Engineer: The target is a pyridoxamine 5'-phosphate oxidase N-terminal domain-containing protein from Corynebacterium: MATLTDPMKEMISQQLPFLATVTDAKTLRPNLGPKRSLRVWDDHTLVYNENTGRQHYENLREGSLAAVAVVDWAELDGYRFIGPAEIHRTGPVWDACLAYAEAHGYAPPKAGVLIHVQQIYTLMIGAHAGELIDSDDPDYRV

The starting design is an 80-residue minibinder: SPLATPEQVQEMIEFIEDLMSDEELTPDAREMLQFFKGMVESGEMTPLQIAFMRYIIRMLMGNANDDDAAALAAAAEDDH

A model of the two together, with the target as the first chain:
């Protein structure tokens, strides 16, 4: 598991995150869009509310990795987080996503989705743009 | 750094609108592109921020390449 640092968590809380998923390993048709509900679950995990049960949900249910991007446009930096998803329609994760929706005046989600972060890349300007900065995969470790 | 000129803003808006013309674009992707277009239309972005946004959009859509990275590096040099 890769570890979310305090700067990463702060950026996630302040910026609109974007999610990318793909259909399947053979076609790899991407779906991407904003996920305003995306937030930190713990030091290794992100969570978002799945409201439609459509493109991302179908992709993730069929084994797509999730790629999450956050960008600070003023500082010209950012991060990309990559990992597998875990879909919850009952239990503590689901309960937390339902409470989040109620607190923000949003409609109830169709599912709560955890993203287990395995790789973290930079998005900053400069010689290190797009570099891998953390990984739990021995083949991809820095 | 000075803000982007109206011509630079319009060029970026046309880039985003060209991407949005794809009839197979998902509603999620359209929402993302509309968010970025709104940021550009605010008139509060610098040329470097616009170049960075172009790189980010292409990277998220799976189309980023070495030319995009080079363009961003060139924009960064011009900003100072």
């Amino acid at each position: 598991m890769a570890t979310l640092t305090d700067p990463m968590k702060e950026m996630i809380s302040q910026q609109l995150p974007f999610l990318a998923t793909v259909t399947d390993a053979k076609t790899l048709r991407p779906n991407l869009g904003p996920k305003r509900s995306l937030r930190v679950w713990d030091d290794h995990t992100l969570v978002y509310n799945e409201n439609t049960g459509r493109q991302h949900y179908e992709n993730l249910r069929e084994g797509s990795l999730a790629a999450v991007a956050v960008v600070d446009w003023a500082e010209l930096d950012g991060y990309r987080f990559i990992g597998p998803a875990e879909i919850h329609r009952t239990g503590p994760v689901w309960d937390a996503c339902l409470a989040y929706a109620e607190a923000h005046g949003y409609a109830p989600p169709k599912a709560g989705v955890l993203i287990h972060v395995q790789q973290i890349y930079t998005l900053m300007i400069g010689a290190h743009a797009g570099e891998l900065i953390d990984s739990d995969d021995p083949d991809y470790r820095v | 750094s000075p803000l982007a000129t109206p011509e630079q803003v319009q060029e970026m808006i046309e880039f985003i609108e060209d991407l949005m013309s794809d009839e197979e674009l998902t509603p999620d992707a359209r929402e993302m592109l509309q968010f970025f277009k709104g940021m550009v239309e605010s008139g509060e972005m610098t040329p470097l921020q616009i170049a960075f946004m172009r790189y980010i959009i292409r990277m998220l859509m799976g189309n980023a390449n070495d030319d995009d990275a080079a363009a961003l590096a060139a924009a960064a040099e011009d900003d100072h």

Where do they meet?

Analyst: Binder helix 2 lies along target L16, F18 and N31 through P34, while helix 3 covers a largely hydrophobic patch around target V71, W73, L76, L123 and I125. Every structure and binding effect here is a computational prediction, never a measurement. Each round swaps binder residues in the baseline, the best design so far, and only an improvement replaces it.

Engineer: Is E24D/L60F worse at binding than the baseline?

Analyst: No, it is predicted to be equivalent. The shorter D24, in a loop, gives up the salt bridge to target R29. On helix 3, F60 keeps target F18 and A69 and takes over target L32 from binder M61. These changes may cancel, or may each matter little.

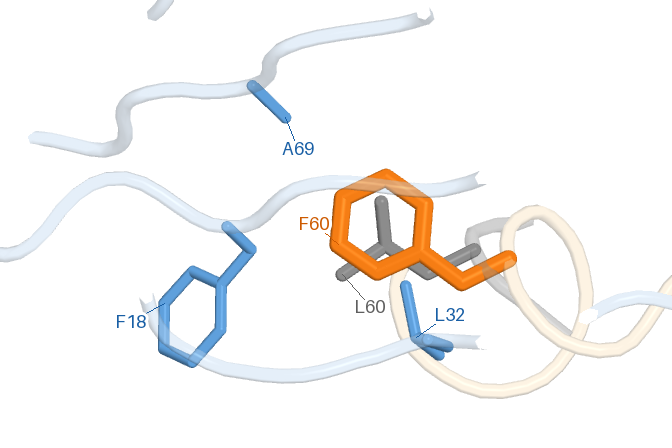
L60F beside target F18, L32 and A69, with the old side chain gray, the new one orange and target residues blue. The close-ups each come from a single predicted structure, whose polar contacts are dashed; the text goes by what most predictions agree on, which may be fewer bonds.

Engineer: Does M32Y/M53F undermine what the baseline does well?

Analyst: Yes, severely, and no reliable complex is predicted. Binder M32 had nestled against target F18, L32 and G33, and binder M53 against target W73. Rigid rings may not fit where flexible methionines do, though either swap could be responsible.

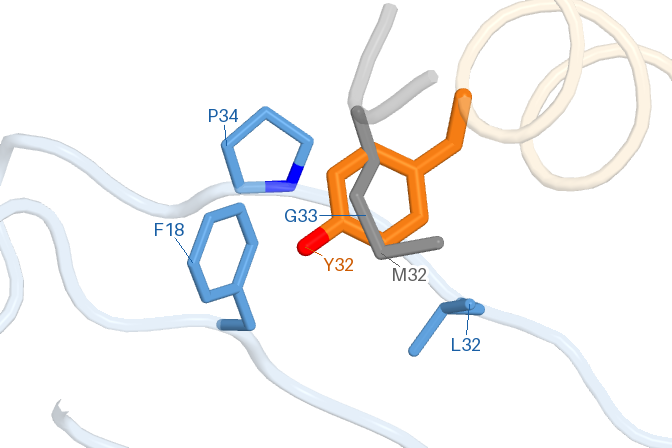
M32Y with target F18, L32, G33 and P34.

Engineer: Should E31P/Q49H count as a gain of binding?

Analyst: No, it loses predicted binding, and its placement is uncertain. Binder E31 had touched target P34, and binder Q49 had hydrogen-bonded to the backbone of target W73. Proline could distort helix 2, and histidine might miss that bond.

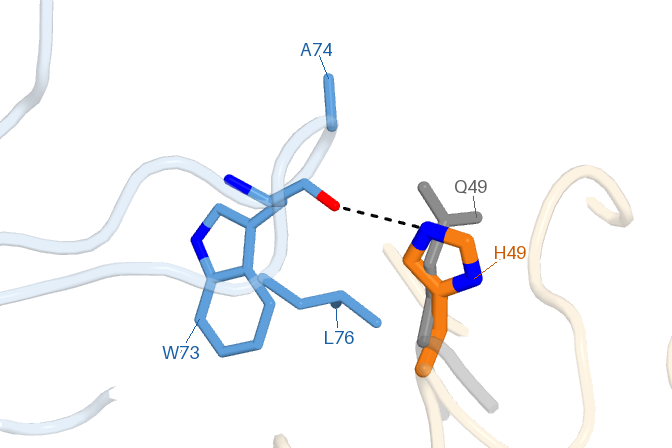
Q49H with target W73, A74 and L76.

Engineer: Does F52N/L60G weaken or strengthen binding?

Analyst: It greatly weakens modelled binding, leaving no trustworthy arrangement. Binder F52 had sat among target V71, W73, L76, L123 and I125. Small, polar asparagine probably cannot fill that space, while glycine removes the side chain at 60 and may loosen helix 3.

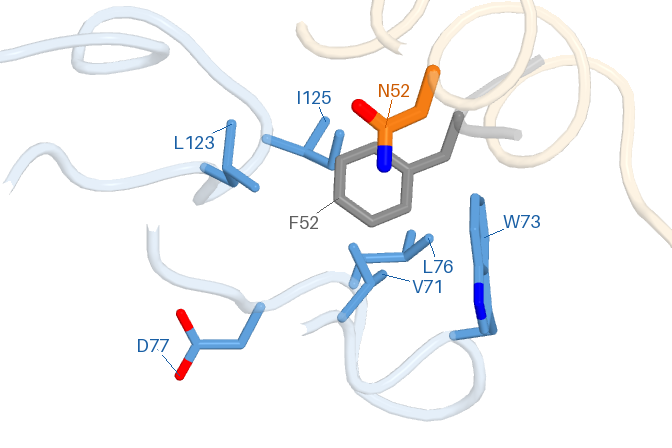
F52N with target V71, W73, L76, D77, L123 and I125.

Engineer: Does F52Y leave binding unchanged?

Analyst: No, predicted binding goes up, and this becomes the baseline. The ring stays against target V71, W73, L76 and I125, and the residue now hydrogen-bonds to the backbone of target D77 and L123. The added hydroxyl apparently finds polar partners within a greasy pocket. Binder Y55 and A73 also reach target A129 and G126, respectively.

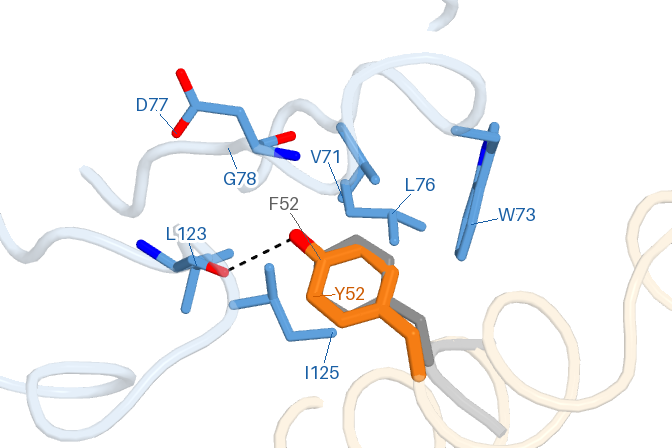
F52Y with target V71, W73, L76, D77, G78, L123 and I125.

Engineer: Is F36L/D79H a worse binder?

Analyst: No, it is computed to be better, and both swaps carry forward. On helix 2, L36 keeps target W73 but lets go of target F18. Position 79, in the binder's tail, has no lasting contact before or after. Small shifts along helix 3 offer no clear explanation for the gain.

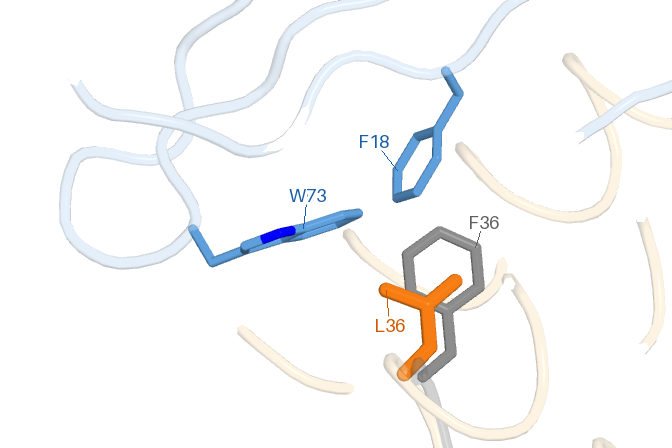
F36L with target F18 and W73.

Engineer: Does L25E/A69I undermine the baseline?

Analyst: No, it keeps pace in the prediction. Neither binder position, 25 in a loop or 69 on helix 4, steadily engages the target with either side chain, which probably explains the tolerance.

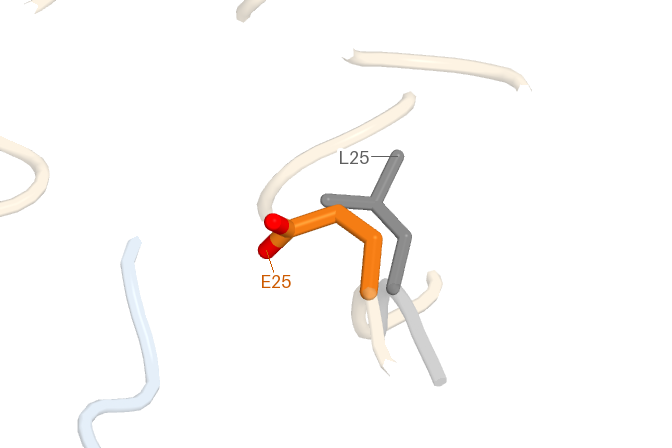
L25E, with no target residue near enough to draw.

Engineer: Is A73L a gain-of-binding swap?

Analyst: No, the predicted effect is neutral. On helix 4, alanine only grazes target G126 and A127, while leucine settles against A127. Extra contact at this outer loop seems to buy little.

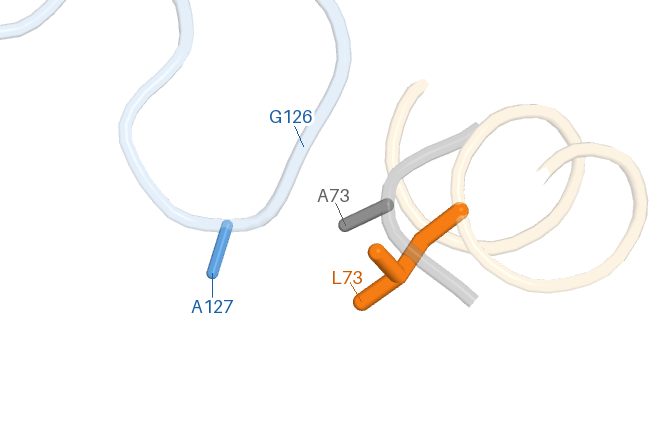
A73L with target G126 and A127.

Engineer: Which way does L48Q/I56T move binding?

Analyst: It sharply weakens predicted binding. Binder Q48 still lies against target L76 and I125, but brings a polar amide to greasy partners. Binder T56 keeps target W73 and loses L123, and binder M59 leaves target R80. Together the swaps probably make this face of helix 3 too polar.

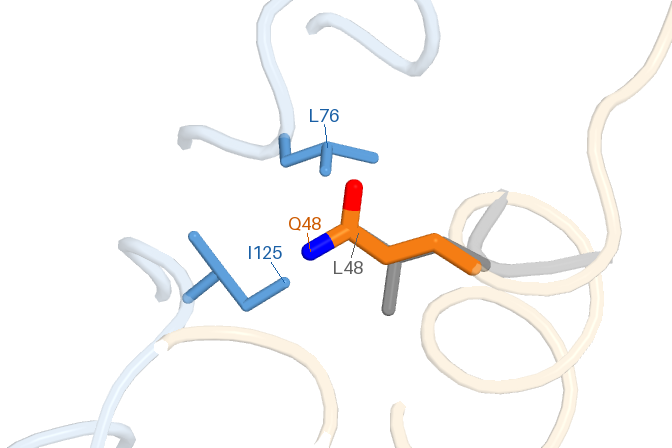
L48Q with target L76 and I125.

Engineer: Does I56L/L60F leave binding as it is?

Analyst: No, modelled binding goes down. Binder L56 adds target V71 and binder F60 adds target L123, while binder M59 loses target R80. The new shapes may fit poorly together, so touching more of the target need not help.

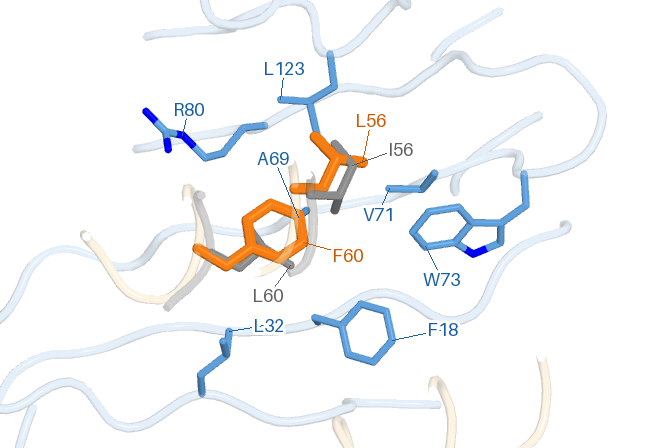
I56L/L60F with target F18, L32, A69, V71, W73, R80 and L123.

Engineer: Is Y52F/L60A worse than the baseline?

Analyst: Yes, it is predicted to be far worse. Binder F52 stays in the pocket without tyrosine's hydrogen bonds, binder A60 no longer reaches target A69, and binder M59 again loses target R80. The earlier F52Y result suggests the missing hydroxyl matters, but the smaller residue at 60 may contribute.

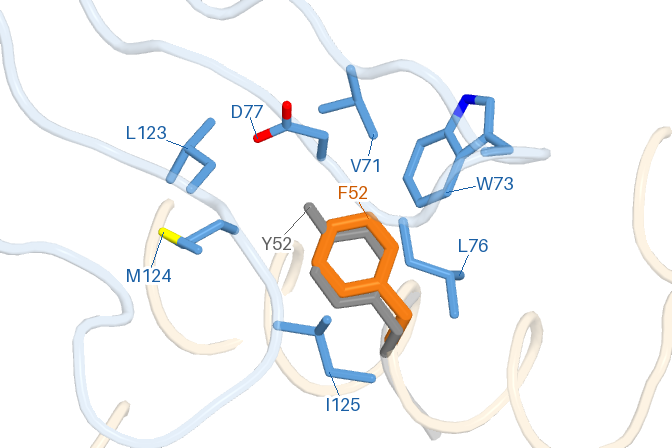
Y52F with target V71, W73, L76, D77, L123, M124 and I125.

Engineer: Does L36D/L48E undermine the interface?

Analyst: Yes, heavily, according to the prediction. Binder D36 loses target W73, and binder E48 leaves target I125 and only brushes L76. Carboxylates are costly to pull out of water, and these hydrophobic partners likely offer little in return.

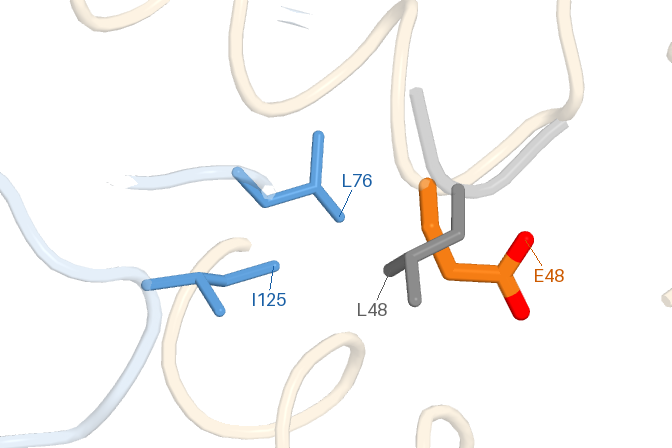
L48E with target L76 and I125.

Engineer: Should M32V/F35M be considered a gain?

Analyst: No, it loses computed binding. Binder V32 keeps target F18 and L32 and adds G33 and P34, while binder M35 keeps target L16 and F18. However, binder D28 loses its hydrogen bond to target N31, and binder L60 leaves target A69. Helix 2 may be seated differently, perhaps because of the shorter, branched valine.

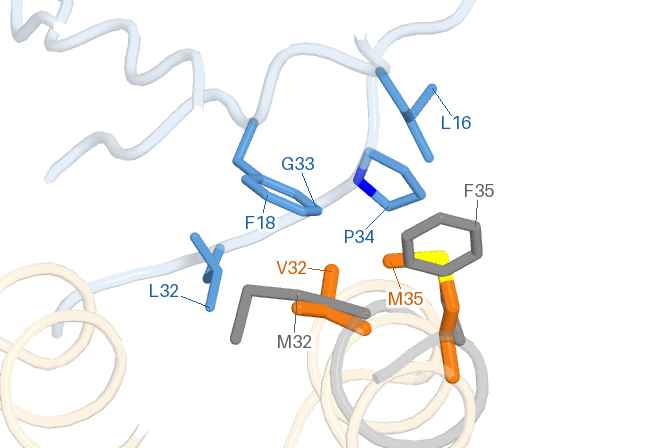
M32V/F35M with target L16, F18, L32, G33 and P34.

Engineer: Does E31S/M32Q weaken or strengthen binding?

Analyst: It weakens it in the model. Binder S31 loses target P34, and binder Q32 trades target L32 for L16 and P34. The bond from binder D28 to target N31 disappears again, and a new salt bridge from binder D22 to target R29 does not appear to compensate. Polar glutamine may be a poor neighbor for target F18.

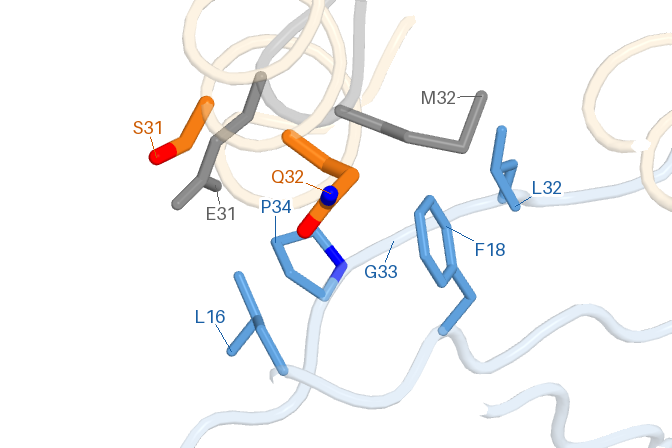
E31S/M32Q with target L16, F18, L32, G33 and P34.

Engineer: Is binding unchanged with M39P/Y52L?

Analyst: No, predicted binding falls steeply, with no dependable binding position. Proline replaces a contact with target W73 and could disrupt helix 2. Leucine at 52 has neither the ring nor the hydroxyl that suited the pocket. Either could account for the drop.

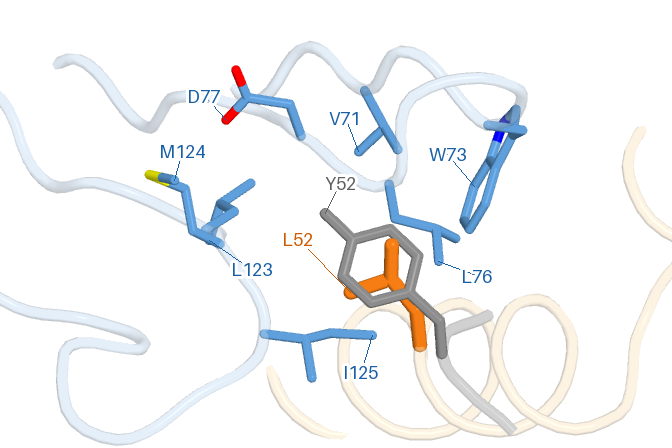
Y52L with target V71, W73, L76, D77, L123, M124 and I125.

Engineer: Is D28Q/E31S worse at binding?

Analyst: Yes, it is expected to be worse. Binder Q28 only skims the target around N31 and lacks aspartate's hydrogen bond, while binder S31 still touches target P34. The lost bond is a plausible cause, although E31S also appeared in an earlier setback.

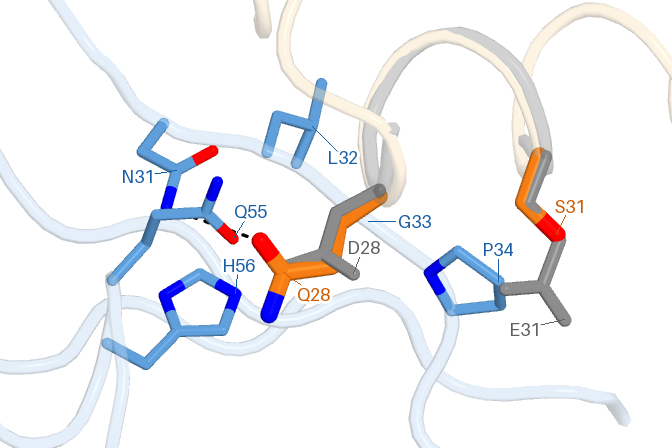
D28Q/E31S with target N31, L32, G33, P34, Q55 and H56.

Engineer: Does A29E/F35I undermine what already works?

Analyst: No, the prediction says it builds on it, and both swaps join the baseline. Binder E29 keeps the backbone-to-backbone hydrogen bond with target L32 and now also leans against that residue. Binder I35 keeps target L16 and exchanges F18 for P34. Helix 2 may sit more snugly, though neither swap can take the credit alone.

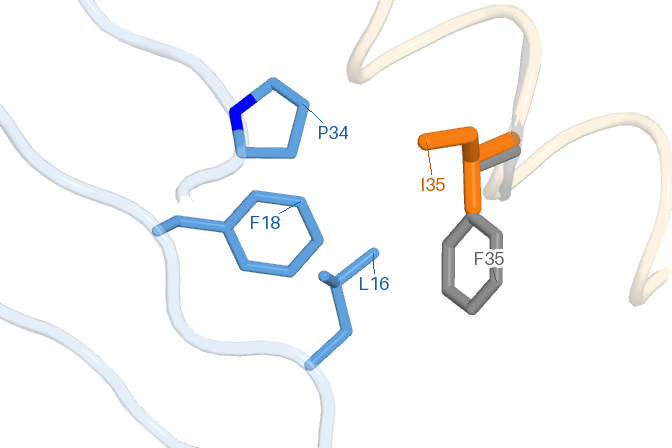
F35I with target L16, F18 and P34.

Engineer: Does Y55W/I56F gain binding?

Analyst: No, it is neutral as modelled. Binder W55 adds target L123, and binder F56 spreads onto target F18, A69 and V71. Meanwhile binder Y52 loses its bond to target D77, and binder L60 loses target A69. The larger rings may displace as much as they add.

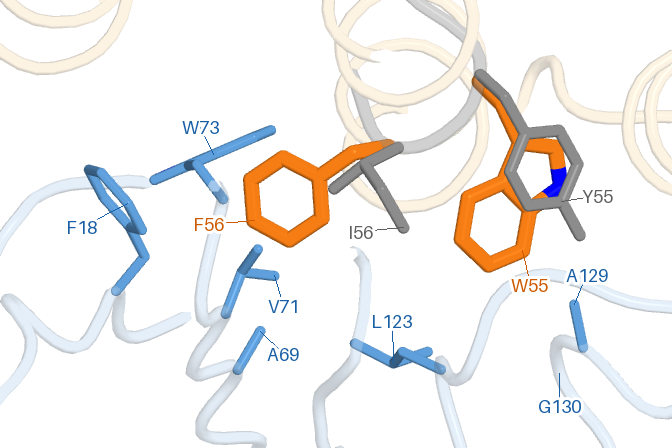
Y55W/I56F with target F18, A69, V71, W73, L123, A129 and G130.

Engineer: Does A69I alone weaken or strengthen binding?

Analyst: Neither; predicted binding is steady. As before, this helix 4 position has no persistent contact with the target.

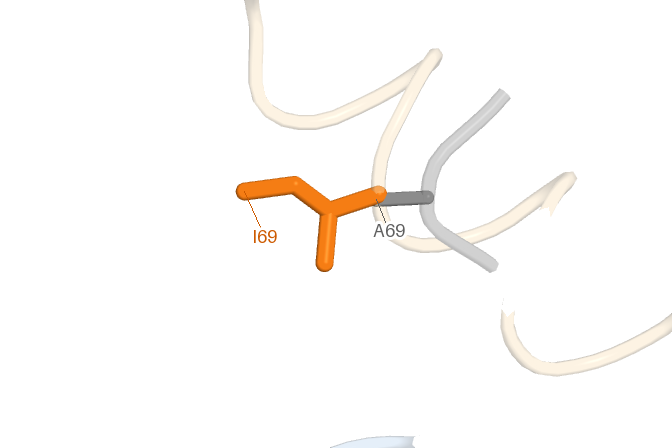
A69I, with no target residue within drawing range.

Engineer: Which design comes out best overall?

Analyst: The one carrying A29E/F35I/F36L/F52Y/D79H, with a confidently modelled interface and far better predicted binding than the start: SPLATPEQVQEMIEFIEDLMSDEELTPDEREMLQILKGMVESGEMTPLQIAYMRYIIRMLMGNANDDDAAALAAAAEDHH

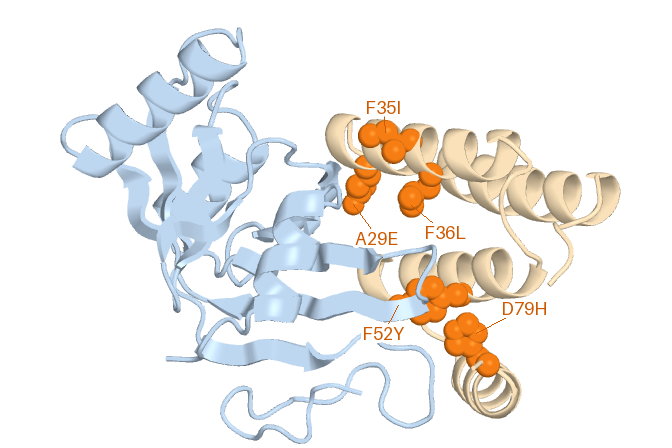
The final complex, with the target pale blue, the binder pale orange and the changed side chains as orange spheres.

Engineer: So what does this target want from a binder?

Analyst: The predictions most clearly favor tyrosine at binder 52, with its ring in the pocket by target W73 and its hydroxyl available to the backbone of target D77 and L123. Around it they favor hydrophobic side chains: binder L48 against target L76 and I125, binder L36, M39, M53 and I56 around target W73, and binder L60 on target A69.

On helix 2, they favor M32 against target F18 and L32, I35 against target L16 and P34, D28 bonded to target N31, and E29 alongside target L32. Most of these preferences come from paired swaps, so they are less certain individually.

The predictions argue against polar or charged residues on the hydrophobic face, prolines within helix 2, and shrinking binder 60. Extra bulk at binder 55, 56, 69 or 73 brings no predicted gain.